Student: What is the target, and where is its site?

Tutor: It is the guanine nucleotide exchange factor MSS4 from Homalodisca liturata. The site spans strands, acidic loops and a little helix. All structures and binding outcomes here are computed, not measured.

Student: The target sequence is: MSGNNDLNSTVDVQSLIEEGKNKQTVFCIQCPSKILCKGVGHYKEIEFSLPNAGPKKIGSEGGVDKEVLKDYWQVDNIYDFENIGYSNTVDGHKYLICADCEVGPLGWQNLETKASYLAVARVKYGD

The starting nanobody is: QVQLVESGGGLAKPGGSLRLSCVATGTLSSRGLKGWYRQAPGKDRELVAEIWRNGFAIYADSVKGRFTISRDDAKNAVYLQMSDLKSEDTAVYYCNIQRYLGRNRAGEGEDYWGQGTRVTVSS

In silico complex, binder last:
Amino acid sequence: MSGNNDLNSTVDVQSLIEEGKNKQTVFCIQCPSKILCKGVGHYKEIEFSLPNAGPKKIGSEGGVDKEVLKDYWQVDNIYDFENIGYSNTVDGHKYLICADCEVGPLGWQNLETKASYLAVARVKYGD
Amino acid sequence: QVQLVESGGGLAKPGGSLRLSCVATGTLSSRGLKGWYRQAPGKDRELVAEIWRNGFAIYADSVKGRFTISRDDAKNAVYLQMSDLKSEDTAVYYCNIQRYLGRNRAGEGEDYWGQGTRVTVSS
């Protein structure tokens, strides 16, 4: 219950995957911005401690308010995103942000491999 | 046209505090990733802190726990509260605002820099 993401259910994640890719168009969680077309992101199970989006918690600026997420859409070429922004580098990675409304973090990018990982739980889906 | 004007630099003793301010002029609203960078003589410019529109902030390891970034979008301002200053914090500090232009523009966008404000920490 505590600390588990809501998409830890195999059924919920599997309903979003078709042939290893995002079955539906991916939109920003907050605004109408399209982030990925259907079939562009490759599903990847990889654990990453991603800071929570939104205002800071009690008494902590950039503190330990993070969530371990394991379900991501992997995108290897940044130009395959319809809209995405990146933070400055921190600890060998960058964080993803919506380029239109600037909500985030939506995911992270590994600077060694250049792969971007868009969190399955931090976006909306539609057709 | 956007211009960034830094202020608040100066001389400080080790252990002291300074507050840097950066005010944007022109029609720059609440948009953009706002931050502070610094450049010591002979070194590359480095990130000090960055703050997003939603208040999320990142810090360089060397300043975590000592510096706090904040923004006031109503005043088009970004601030850096520096505490427990050390000689290695001596540098010119630059205000920066980055805006992405949207679709298929990852890594592209508007990038605004101030002229810099000098901070000197000496015993």
């Amino acid at each position: 219950m505590s600390g588990n993401n809501d998409l830890n259910s195999t059924v919920d994640v599997q309903s979003l995957i078709e042939e290893g890719k995002n079955k539906q168009t991916v939109f920003c969680i907050q605004c109408p911005s399209k982030i990925l077309c259907k079939g562009v992101g490759h599903y990847k199970e990889i654990e990453f401690s991603l800071p929570n989006a939104g205002p800071k918690k009690i008494g902590s600026e950039g503190g330990v308010d993070k969530e371990v997420l394991k379900d991501y859409w992997q995108v290897d070429n940044i130009y395959d995103f319809e809209n995405i922004g990146y933070s400055n580098t921190v600890d060998g990675h960058k964080y993803l942000i919506c380029a239109d409304c600037e909500v985030g973090p939506l995911g992270w990018q590994n600077l060694e491999t250049k792969a971007s990982y868009l969190a399955v739980a931090r976006v909306k889906y539609g057709d | 046209q956007v211009q960034l004007v830094e202020s608040g630099g100066g001389l400080a003793k080790p252990g002291g505090s300074l507050r840097l301010s950066c005010v944007a002029t022109g029609t720059l609203s609440s948009r953009g990733l706002k931050g502070w960078y610094r450049q010591a003589p002979g070194k590359d410019r480095e990130l000090v802190a960055e703050i997003w529109r939603n208040g999320f902030a990142i810090y360089a390891d060397s300043v975590k726990g000592r510096f706090t970034i904040s923004r006031d979008d109503a005043k088009n301002a970004v601030y850096l509260q520096m505490s427990d200053l050390k000689s290695e914090d001596t540098a010119v500090y630059y205000c920066n605002i980055q805006r992405y232009l949207g679709r298929n523009r990852a890594g592209e966008g508007e990038d605004y820099w101030g002229q810099g404000t000098r901070v000197t920490v000496s015993s």

Numbering is sequential along each chain, rather than by antibody convention. What about arginine in place of the nanobody's Tyr59, with proline in place of Tyr100?

Tutor: Tyr59 grazes target Val90; Tyr100, in CDR3, rests on Gly85, Tyr86 and Ala99, hydrogen-bonding to Tyr86's backbone. Predicted binding is stronger, so this candidate becomes the template for further swaps. Arg59 has no steady contact, while Pro100 meets target Ile97 and Glu102. Proline may stiffen the loop, but neither swap is isolated.

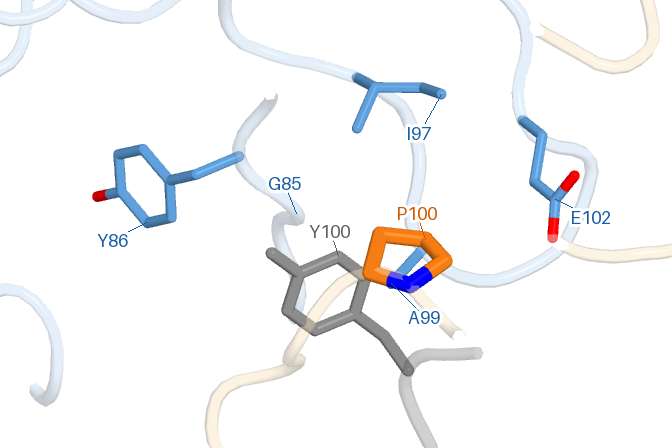
Proline (orange) in place of Tyr100 (gray), with target Tyr86, Ile97 and Glu102 in blue. Each close-up shows one of several predicted models, with close polar atoms joined by dashes; a bond that most other predictions lack is treated as absent in the text.

Student: And phenylalanine in place of Trp52?

Tutor: This CDR2 tryptophan covers target Ser87, Tyr95, Ile97, Gly104 and Pro105. Predicted binding is far weaker, so tryptophan stays. Phenylalanine loses Tyr95, perhaps fitting this largely nonpolar patch poorly.

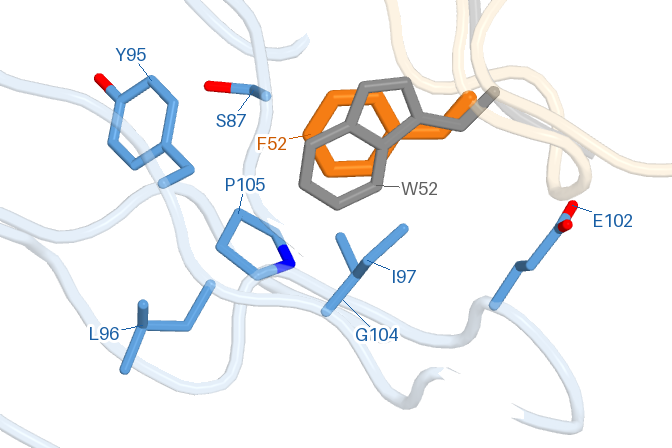
Phenylalanine in place of Trp52, near target Tyr95 and Ile97.

Student: Tyrosine in place of Gly109?

Tutor: That CDR3 glycine has no lasting contact. The swap is predicted to strengthen binding and joins the template. Tyrosine lies against target Tyr86 and hydrogen-bonds to the backbones of Tyr86 and Ser87, plausibly anchoring the loop.

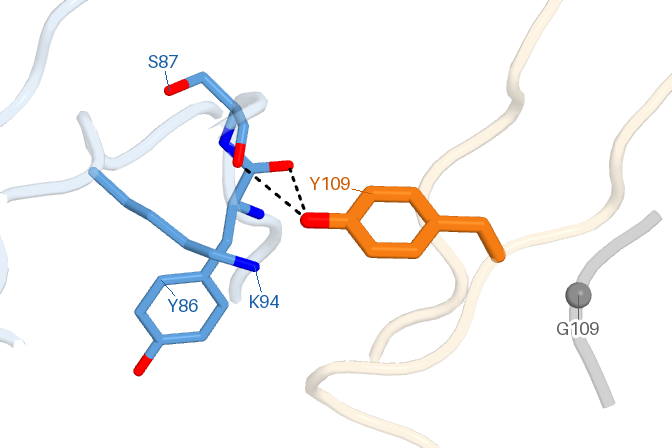
Tyrosine in place of Gly109, near target Tyr86 and Ser87.

Student: Asparagine in place of Phe56, with phenylalanine in place of Gly102?

Tutor: CDR2's Phe56 sits against target Pro51, Tyr95 and Pro105; CDR3's Gly102 brushes Asn83, Ile84 and Ala99. The pair is predicted to weaken binding greatly and is dropped. The nanobody shifts, with Asn56 bonding to the backbones of target Ala53 and Gly104, and Phe102 reaching Ile78. Lost aromatic packing or added bulk could be responsible.

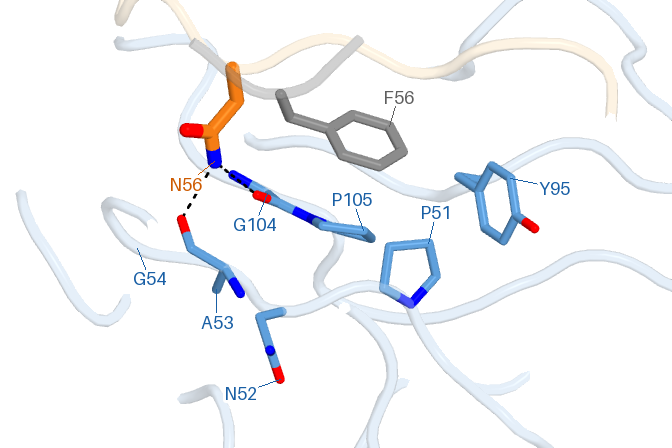
Asparagine in place of Phe56, near target Pro51, Tyr95 and Pro105.

Student: How about valine in place of Leu33 and methionine in place of Tyr109?

Tutor: Leu33, in CDR1, skims target Tyr86, Ser87 and Ile97; Tyr109 holds the first two. Predicted binding is weaker, and the template stands. Both new side chains only graze the target, so shorter reach or lost hydrogen bonds may matter.

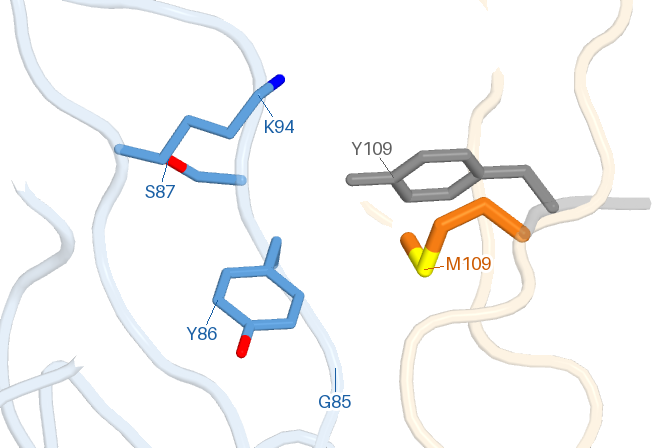
Methionine in place of Tyr109, near target Gly85 and Tyr86.

Student: Arginine in place of Gln98, plus glycine in place of Asn104?

Tutor: In CDR3, Gln98 hydrogen-bonds to target Asn88, and Asn104 brushes Tyr79. Together they are predicted to strengthen binding, and both are kept. The new residues touch those partners only lightly, but nanobody Leu33, Glu50 and Ile58 gain packing, suggesting an indirect benefit.

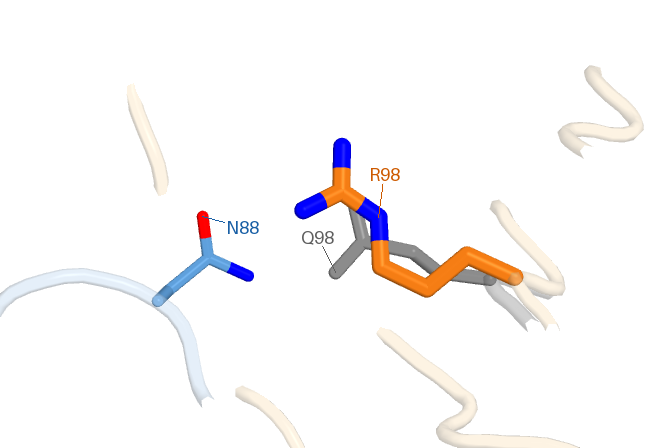
Arginine in place of Gln98, near target Asn88.

Student: Tyrosine in place of Glu50, with histidine in place of Gly102?

Tutor: CDR2's Glu50 lies against target Ser87 and Asn88, hydrogen-bonding to the latter's backbone and side chain; Gly102 makes only glancing contacts. Predicted binding is much weaker, so neither is kept. The placement is too uncertain to describe contacts, though a bulky ring might disrupt glutamate's bonds.

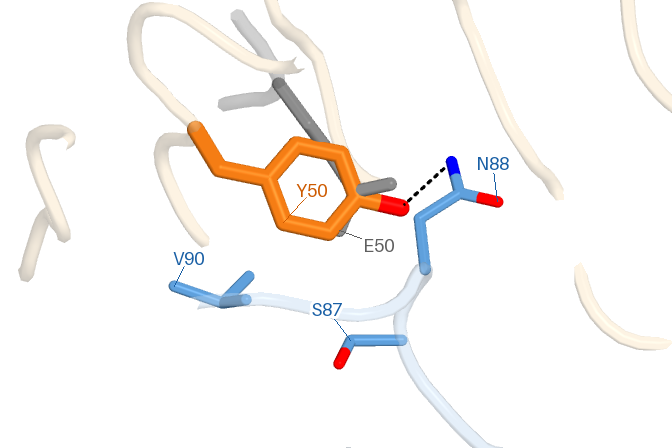
Tyrosine in place of Glu50, with target Ser87 and Asn88.

Student: What does tyrosine in place of Gly107 do?

Tutor: This CDR3 glycine skims target Ile78 and Tyr86. Predicted binding is about the same, so glycine remains. Tyrosine contacts both, plus target Lys94 and Gln109, hydrogen-bonding to the last. The contacts don't explain the lack of gain.

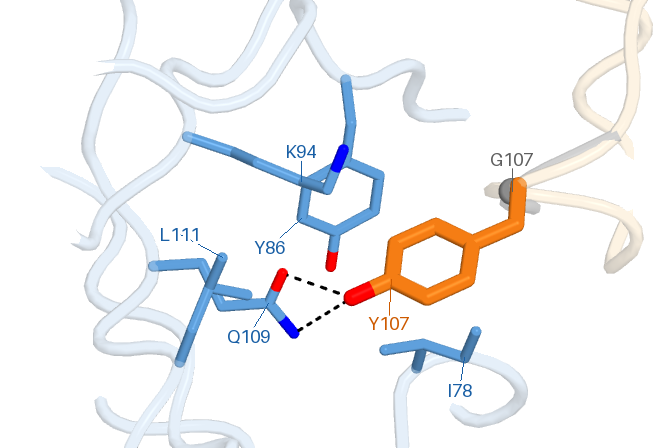
Tyrosine in place of Gly107, near target Ile78, Tyr86 and Gln109.

Student: Phenylalanine in place of Pro100, and serine in place of Tyr109?

Tutor: Pro100 now rests on target Gly85 and Ala99; Tyr109 bonds to Tyr86's backbone. Predicted binding hardly changes, and the template stays. Phe100 additionally reaches target Tyr86, Ile97 and Glu102, while Ser109 has no steady partner. A gain and a loss may cancel.

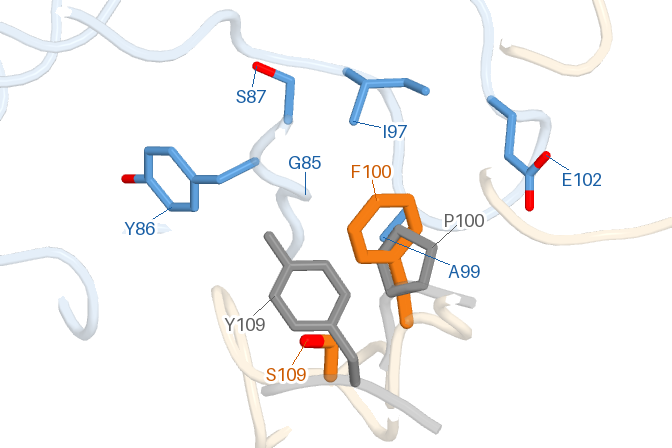
Phenylalanine in place of Pro100 and serine in place of Tyr109, near target Tyr86 and Ile97.

Student: Isoleucine in place of Trp52?

Tutor: Tryptophan's patch now includes target Leu96 too. The swap is predicted to weaken binding and is set aside. Isoleucine retains only Ile97 and Gly104, suggesting the broad ring matters, though contacts don't explain why phenylalanine costs more on its earlier template.

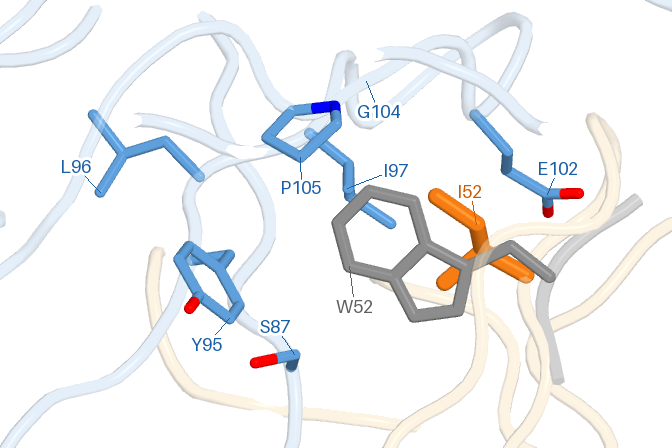
Isoleucine in place of Trp52, near target Ile97 and Gly104.

Student: And histidine in place of Arg103?

Tutor: Its CDR3 backbone hydrogen-bonds to target Glu82 and Asn83. With predicted binding essentially unchanged, arginine stays. Histidine keeps both bonds, presumably because they need no particular side chain.

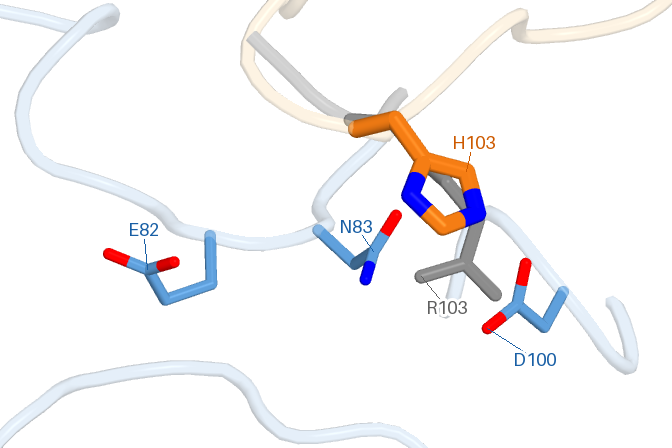
Histidine in place of Arg103, near target Glu82 and Asn83.

Student: Histidine in place of Glu50, with tyrosine in place of Arg53?

Tutor: Glu50 holds target Ser87 and Asn88; Arg53, also in CDR2, grazes Cys101 and Glu102. Predicted binding is far weaker, and the candidate is dropped. His50 touches target Asn88 without hydrogen bonds, and Tyr53 meets Val103. Losing glutamate's bonds is a plausible cause, but Glu50 never changes alone.

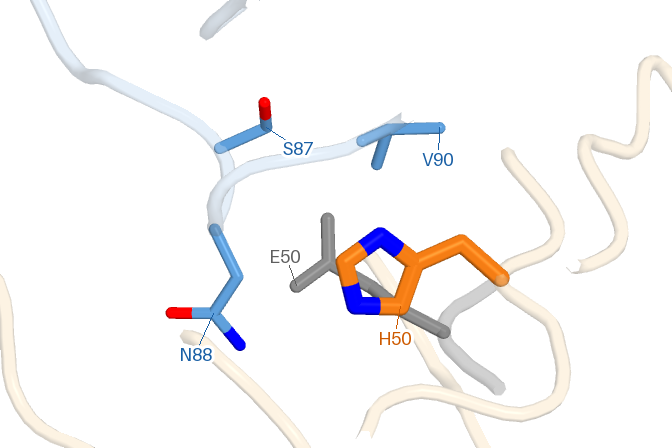
Histidine in place of Glu50, near target Ser87 and Asn88.

Student: Isoleucine in place of Leu33?

Tutor: Leucine now leans on target Ile97. This swap is predicted to strengthen binding and enters the template. Isoleucine keeps that contact, while nanobody Arg98 and Gly104 gain bonds to the backbones of target Tyr86 and Glu82, respectively. Different branching at the same size may settle neighbouring CDR3.

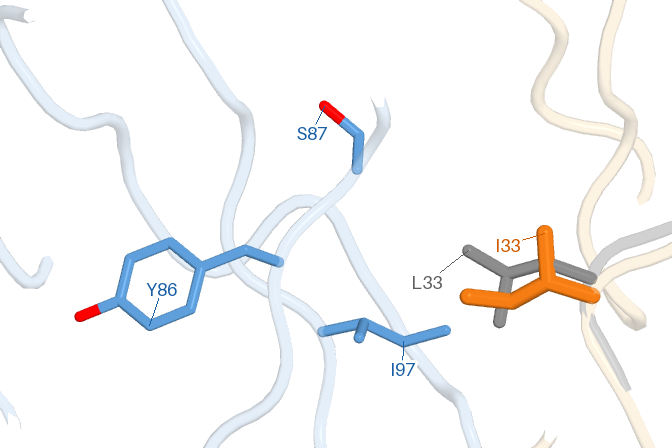
Isoleucine in place of Leu33, near target Ile97.

Student: Leucine in place of Gly32?

Tutor: This CDR1 glycine's backbone bonds to target Glu102. Predicted binding is weaker, so glycine is retained. That bond survives, but those from nanobody Arg98 and Gly104 disappear, perhaps because the added side chain disturbs the loops.

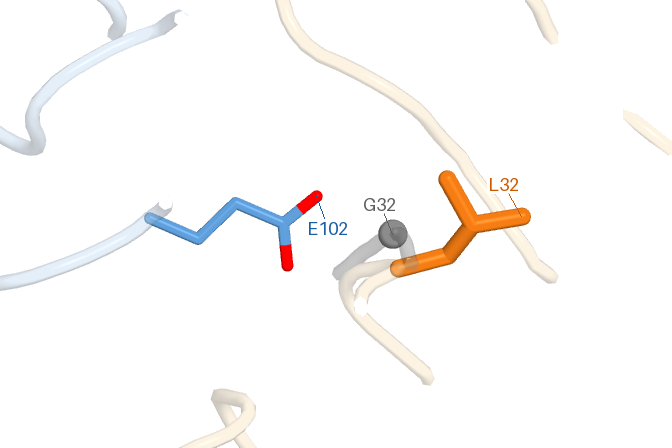
Leucine in place of Gly32, near target Glu102.

Student: Lysine in place of Ile58?

Tutor: Ile58, in CDR2, nestles against target Asn88, Val90 and Tyr95. Lysine is predicted to weaken binding sharply and is rejected. It keeps only Val90, and nanobody Leu47 and Glu50 lose some hold on target Asn88. A flexible, charged chain probably suits this partly nonpolar spot poorly.

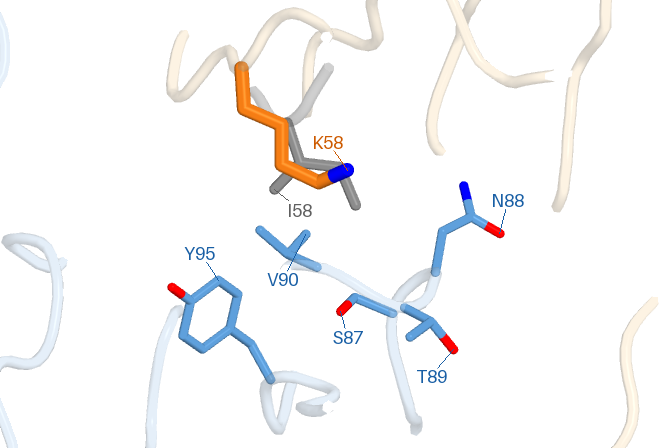
Lysine in place of Ile58, near target Asn88, Val90 and Tyr95.

Student: Which candidate is best overall?

Tutor: The one carrying Ile33, Arg59, Arg98, Pro100, Gly104 and Tyr109. Its predicted binding is far stronger than the starting nanobody's, with a confidently modelled interface.

Its sequence is: QVQLVESGGGLAKPGGSLRLSCVATGTLSSRGIKGWYRQAPGKDRELVAEIWRNGFAIRADSVKGRFTISRDDAKNAVYLQMSDLKSEDTAVYYCNIRRPLGRGRAGEYEDYWGQGTRVTVSS

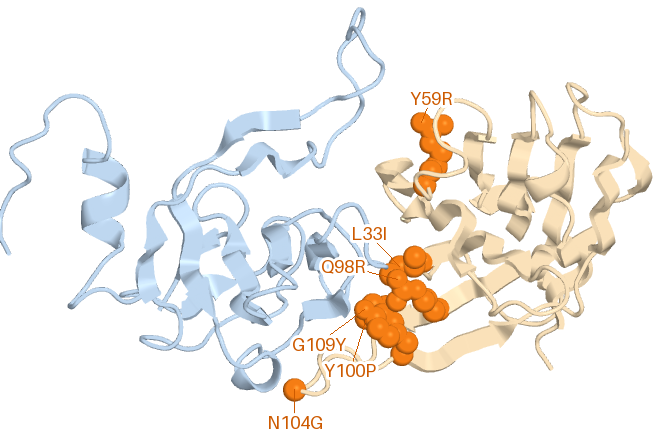
The final complex, with the target pale blue, the nanobody pale orange and its changed side chains as orange spheres.

Student: So what does this target want from a binder?

Tutor: The predictions favor a hydrophobic CDR2 face: tryptophan at 52 over target Tyr95 and Ile97, and isoleucine at 58 beside Val90. Less certainly, since the evidence comes from paired swaps, they favor phenylalanine at 56 against the target's prolines and glutamate at 50 bonding to Asn88. They also favor isoleucine at 33, glycine at 32 and, alongside Pro100, tyrosine at 109 reaching the target's backbone. Positions 103 and 107 appear more tolerant. The predictions argue against shrinking Trp52, putting lysine at 58, adding bulk at 32 and probably placing rings at 50.